User: This site on an acyl carrier protein from Planctomycetota mixes acidic side chains with exposed hydrophobic ones. How can a nanobody cover the greasy parts while accommodating so much negative charge?
Target: MDNPSQLANLEAAESKIIEYLKKIVGGAPRPDDSLAVLGVDSVAMAELTFELEKQFSIQIDDDILDVDTIRELTHYVLSRQKQ
Starting nanobody: QVQLQESGGGLVQPGGSLRLSCAASGSTFTFNIMGWYRQDPGKGRELVALIFVGGKAGYAGSVKGRFTISRDNAKNTVYLEMSSLKPEDTAVYYCNAVYSTGYSGPDSFWGQGTQVTVSS

The two are predicted to dock like this:
């Protein structure tokens, strides 16, 4: 059973990430969309990592390349905040 | 001024191999991400492979298992080893490098491209 506070944090982080991705790749990104299919290339990845590190006060490492979807990216970001 | 120089392109038969190199000059820093893209005339550039400073790499599905990206941070150089080449791999291949200082947005740099032609 998910903690209501944890679910709200996930949804808030996900909304911020979707907002950044919309600015980078356009369209209407959704949580189940794949970053690769959305067109996140090396330039977009660098822009995304720069903004995520600033916004969430985290350090992004090479493991971000194991992330497929926006939902997975959100979980990755939140996992780095707890460290 | 940062400049990227590709080399290693050429004409090769199907099933053959090529090794592309791209050296960066004019920088005193290590790039966060380096990569290879390819482009057919009149079409957009397609990501082929990228590699983070730590060495972890990502590949387009069409080249996974056939191409290997690597980098030498001391030489500011990225490589693309291409094997089992197919006619559909024919394209101009571009080197890309991205750098971020943490205080300004990332800077992106591109080479002029090197032609790869796979034809019998």
């Amino acid at each position: 059973m998910d903690n209501p506070s944890q679910l709200a944090n996930l949804e808030a982080a996900e909304s911020k990430i979707i907002e950044y991705l919309k600015k980078i790749v356009g369209g209407a990104p959704r949580p189940d969309d794949s970053l690769a299919v959305l067109g996140v290339d090396s330039v977009a990845m660098a822009e995304l990592t720069f903004e995520l590190e600033k916004q969430f006060s985290i350090q992004i490492d090479d493991d971000i390349l194991d992330v497929d979807t926006i939902r997975e990216l959100t979980h990755y970001v939140l996992s780095r905040q707890k460290q | 001024q940062v400049q990227l120089q590709e080399s290693g392109g050429g004409l090769v038969q199907p099933g053959g191999s090529l090794r592309l190199s791209c050296a960066a000059s004019g920088s005193t820093f290590t790039f966060n991400i380096m990569g290879w893209y390819r482009q057919d005339p009149g079409k957009g550039r397609e990501l082929v492979a990228l590699i983070f400073v730590g060495g972890k790499a990502g590949y387009a599905g069409s080249v996974k298992g056939r191409f290997t990206i690597s980098r030498d941070n001391a030489k500011n150089t990225v490589y693309l080893e291409m094997s089992s080449l197919k006619p559909e791999d024919t394209a101009v291949y571009y080197c890309n490098a991205v750098y971020s200082t943490g205080y300004s947005g990332p800077d992106s740099f591109w080479g002029q491209g090197t032609q790869v032609t796979v034809s019998s």

Model: Initially, its CDR2 loop meets target Asp62 and Leu65, its CDR3 rests on target Ala46, Glu47 and Phe50, and its framework touches target Asp41 and Ser42. All structures and effects here are computed, not measured. Numbering is sequential along each chain, and every edit is to the nanobody's best design so far, the parent sequence.

User: Can I order Gly58→Ser without worrying about losing binding?

Model: Yes, predicted binding improves, and the edit is kept. Like the glycine, this CDR2 serine only grazes target Leu65. Binder Tyr37 gains a hydrogen bond to target Asp41, so the benefit may be indirect.

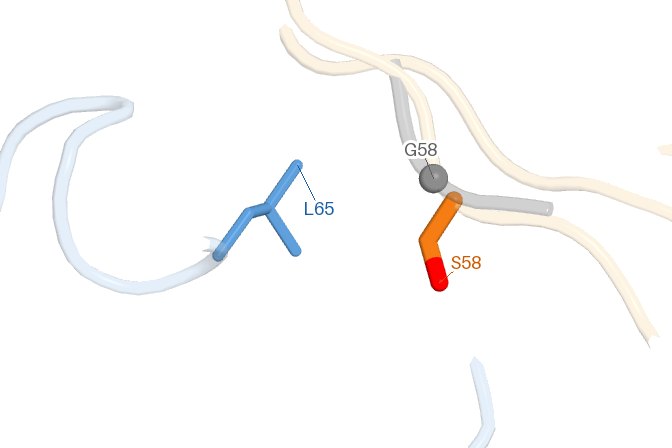
Gly58→Ser near target Leu65, with old side chains gray, new ones orange and target residues blue. In every panel, a dashed line is a polar contact in that particular model; only those that persist from model to model count as bonds in the text.

User: Rate Ser100→Pro + Pro106→Gly: helps, hurts, or neutral?

Model: It hurts badly in the model, leaving no reliable pose. In CDR3, Ser100 only brushes target Phe50, while Pro106 packs against target Ala46, Glu47 and Phe50. Losing that ring could explain it, but so could the new proline.

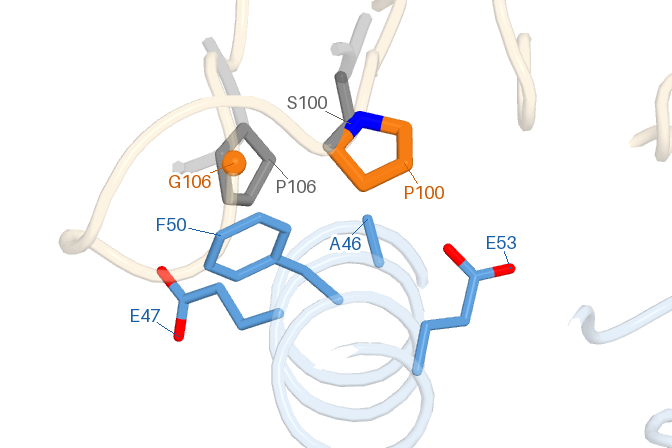
Ser100→Pro + Pro106→Gly with target Ala46, Glu47, Phe50 and Glu53.

User: Judge the Lys56→Ser variant: does binding drop?

Model: Yes, predicted binding drops steeply, and the placement becomes uncertain. CDR2's Lys56 forms salt bridges with target Asp63 and Asp66, packs against target Asp62 and Leu65, and hydrogen-bonds to that Asp62 through its backbone. Serine presumably lacks the reach and charge required.

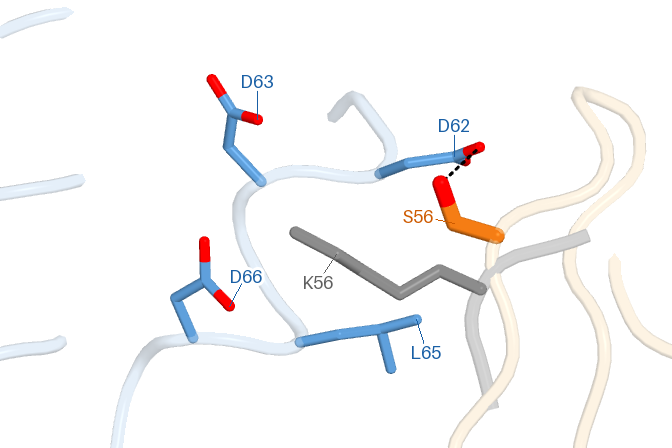
Lys56→Ser with target Asp62, Asp63, Leu65 and Asp66.

User: What is the net effect of Gly54→Gln + Asp107→Glu?

Model: A predicted gain, and both edits join the parent sequence. In CDR2, Gln54 packs against target Asp62, replacing backbone hydrogen bonds from binder Gly54 and Gly55, and binder Ser58 settles onto target Leu65. CDR3 position 107 has no steady contact either way. The packing may be responsible, but neither edit is isolated.

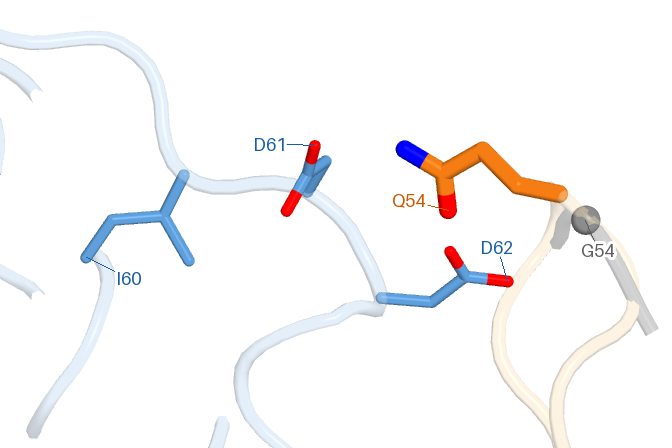
Gly54→Gln near target Ile60, Asp61 and Asp62.

User: Can I order Lys56→Met + Ser100→Gly without losing binding?

Model: No, binding is expected to fall sharply, with no trustworthy pose. Methionine approaches lysine's length but cannot pair with the target's aspartates. That suggests charge matters, though Gly100 may also loosen CDR3.

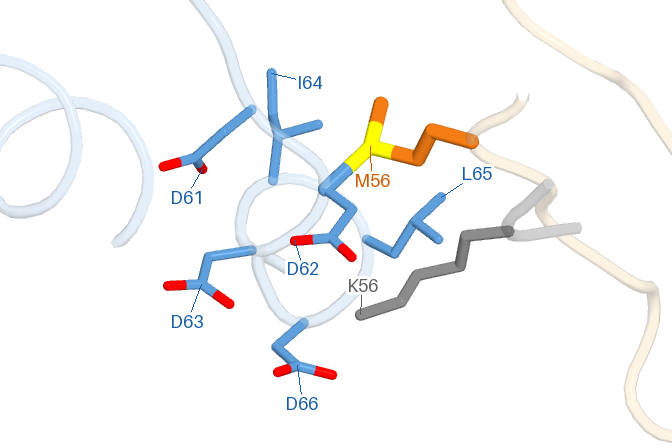
Lys56→Met beside target Asp61 through Asp66.

User: How does Gln54→Arg + Pro106→Ala rate?

Model: Very harmful, by prediction, and docking becomes unreliable. Arginine might seem suited to target Asp62, but the pair replaces both the glutamine packed there and the proline against target Phe50. Their effects cannot be separated here.

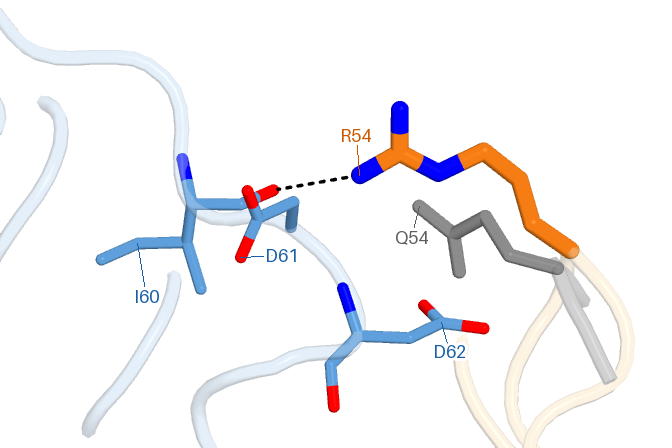
Gln54→Arg near target Ile60, Asp61 and Asp62.

User: Judge Ser100→Arg: does binding drop?

Model: Yes, predicted binding drops. Where serine skims target Phe50, arginine packs against target Thr49 and Phe50 and forms a salt bridge with target Glu53. These added contacts do not explain the loss.

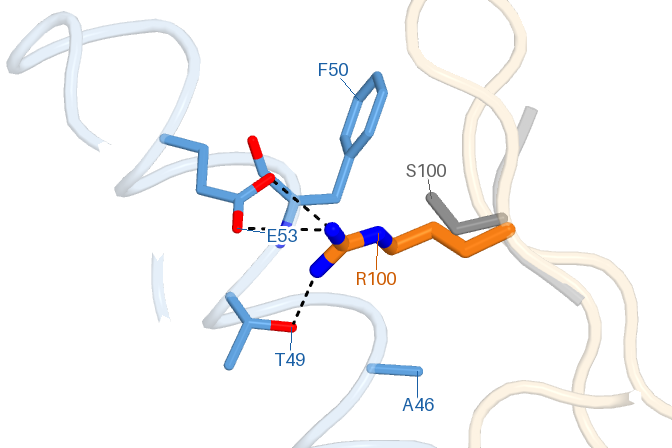
Ser100→Arg with target Ala46, Thr49, Phe50 and Glu53.

User: What is the net effect of Phe52→Met + Val98→Asp?

Model: A large predicted loss, without a credible pose. CDR2's Phe52 lies against target Met45, Asp62, Ile64 and Leu65, and CDR3's Val98 against target Val43 and Ala46. Either losing the ring or putting a charge on that nonpolar patch could be costly.

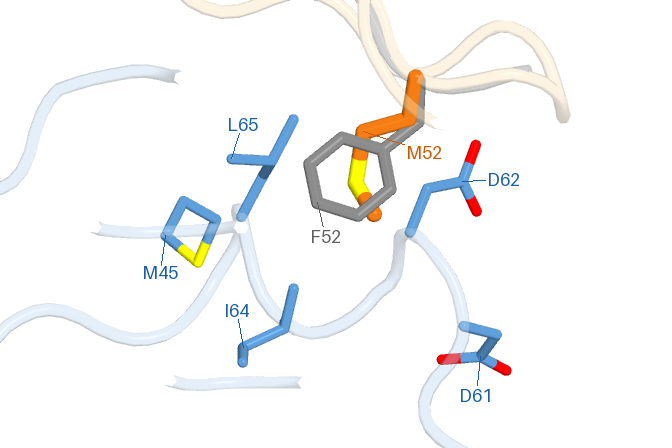
Phe52→Met laid onto the parent's pose, with target Met45, Asp61, Asp62, Ile64 and Leu65.

User: Is Pro106→Ala + Ser108→Asp safe to order?

Model: No, modelled binding falls steeply and the arrangement is uncertain. The proline's packing surface shrinks, while CDR3's Ser108, which just grazes target Val43, turns acidic near an acidic target. Either could contribute.

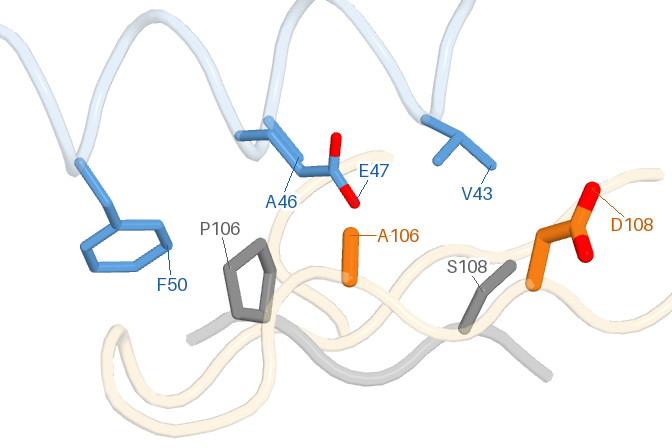
Pro106→Ala + Ser108→Asp with target Val43, Ala46, Glu47 and Phe50.

User: Rate Gln54→Pro + Ser104→Asp.

Model: It hurts severely in the prediction, and no dependable pose emerges. Proline replaces the glutamine on target Asp62 and may distort CDR2. Aspartate adds a potentially repulsive charge where CDR3's Ser104 brushes target Phe50.

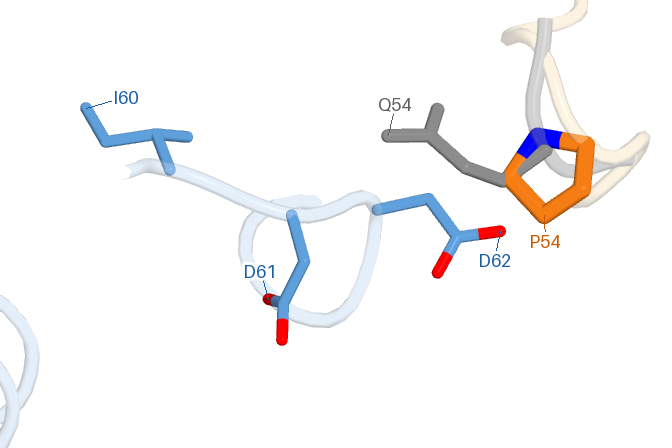
Gln54→Pro near target Ile60, Asp61 and Asp62.

User: Does binding drop with Pro106→Ala alone?

Model: Yes, predicted binding plunges, with no convincing pose. This edit alone could account for the losses in the pairs containing it. Proline probably both braces CDR3 and fits against target Ala46, Glu47 and Phe50 better than alanine or glycine can.

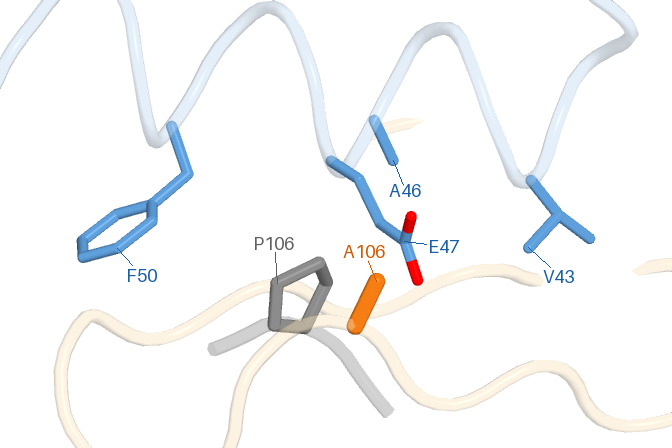
Pro106→Ala with target Val43, Ala46, Glu47 and Phe50.

User: What is the net effect of Asn32→Asp?

Model: A large computed loss, leaving the placement unresolved. CDR1's Asn32 has no steady target contact, so contacts offer no explanation. Charge repulsion or an altered loop shape is possible.

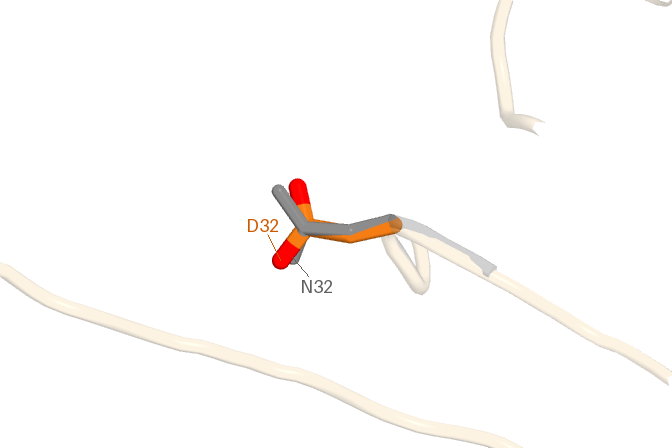
Asn32→Asp laid onto the parent's pose, with no target residue close enough to draw.

User: Can I order Phe52→Leu + Gly105→Trp without risking binding?

Model: No, binding is expected to weaken greatly, with no reliable docking. Leucine lacks the broad ring that covers target Met45 and Leu65. Tryptophan may also crowd CDR3, where Gly105 lightly touches target Phe50.

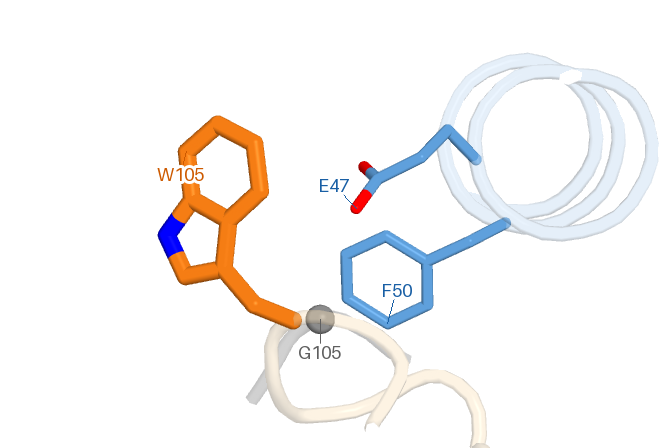
Gly105→Trp laid onto the parent's pose, near target Glu47 and Phe50.

User: Rate Gln54→Gly + Ser58→Gly: helps, hurts, or neutral?

Model: It hurts predicted binding greatly. The restored glycines only skim target Asp62 and Leu65, where glutamine and serine pack. Binder Glu107 remains, so it apparently cannot sustain the earlier gains alone.

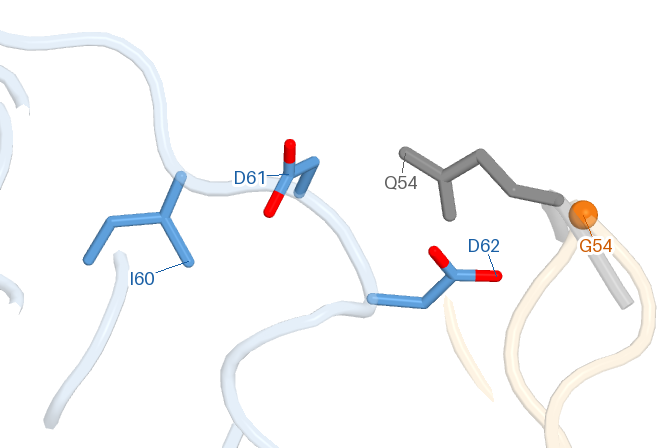
Gln54→Gly near target Ile60, Asp61 and Asp62.

User: Judge Lys56→Val + Ser108→Met: does binding drop?

Model: Yes, it drops sharply in the model, and the pose is undetermined. Valine, like serine and methionine, cannot form lysine's salt bridges. The effect of Met108, near target Val43, is not isolated.

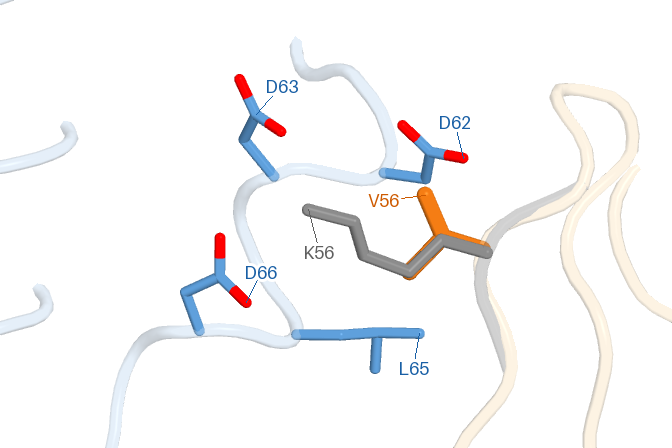
Lys56→Val with target Asp62, Asp63, Leu65 and Asp66.

User: What is the net effect of Phe31→Pro + Ser100→Arg?

Model: A predicted gain, and both edits are kept. Arg100 trades serine's glancing touch on target Phe50 for a salt bridge with target Glu53, while binder Lys56 loses its bridge to target Asp63. CDR1 position 31 has no steady contact before or after. Since Arg100 alone is unfavorable, Pro31 makes the difference, perhaps by reshaping the loops, though it is untested by itself.

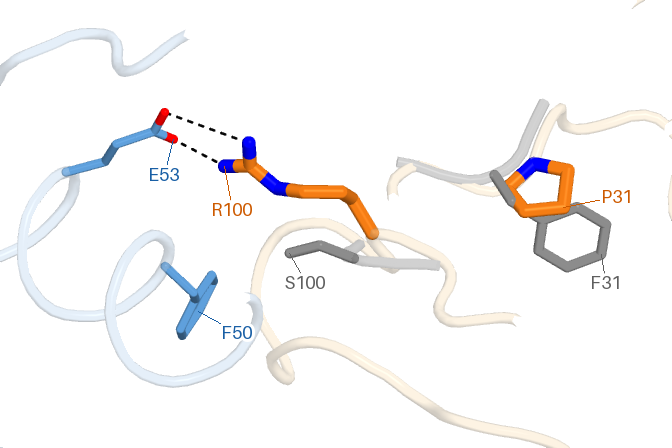
Phe31→Pro + Ser100→Arg with target Phe50 and Glu53.

User: Can I order Asn32→Asp + Pro106→Ala without losing binding?

Model: No, predicted binding collapses, with no dependable pose. Each edit is damaging alone in the previous parent sequence, and the proline's packing on target Ala46, Glu47 and Phe50 probably still matters.

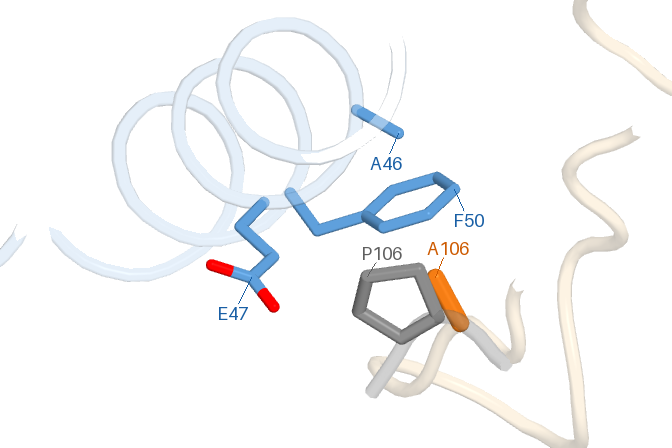
Pro106→Ala with target Ala46, Glu47 and Phe50.

User: Which design is best overall?

Model: The one carrying Phe31→Pro + Gly54→Gln + Gly58→Ser + Ser100→Arg + Asp107→Glu. Its predicted binding is far better than the start's, with moderate confidence in the interface.
Final nanobody: QVQLQESGGGLVQPGGSLRLSCAASGSTFTPNIMGWYRQDPGKGRELVALIFVQGKASYAGSVKGRFTISRDNAKNTVYLEMSSLKPEDTAVYYCNAVYRTGYSGPESFWGQGTQVTVSS

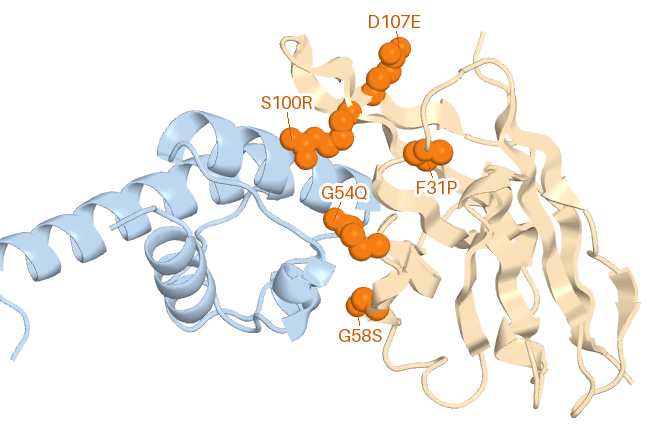
The final complex, with the target pale blue, the binder pale orange and changed side chains as orange spheres.

User: What does this target want from a binder?

Model: The predictions favor hydrophobic packing bordered by well-placed positive charge. Single edits most clearly support binder Lys56, long and cationic beside target Asp66, and binder Pro106, rigid against target Ala46 and Phe50. Binder Gln54 and Ser58 add packing on target Asp62 and Leu65. Binder Arg100 reaches target Glu53 but is favored only alongside binder Pro31.

Aromatic Phe52 and aliphatic Val98 cover the target's nonpolar patches, though their replacements appear only in pairs. Binder Ile33, Leu47 and Leu50 add packing, and binder Tyr37 and Asn96 hydrogen-bond to target Ser42, all untested by edits.

Avoid neutralizing Lys56, shrinking Pro106 or restoring both CDR2 glycines. Be wary of new aspartates in the binder's loops: every variant adding one fares far worse in the predictions, although only Asn32→Asp is isolated.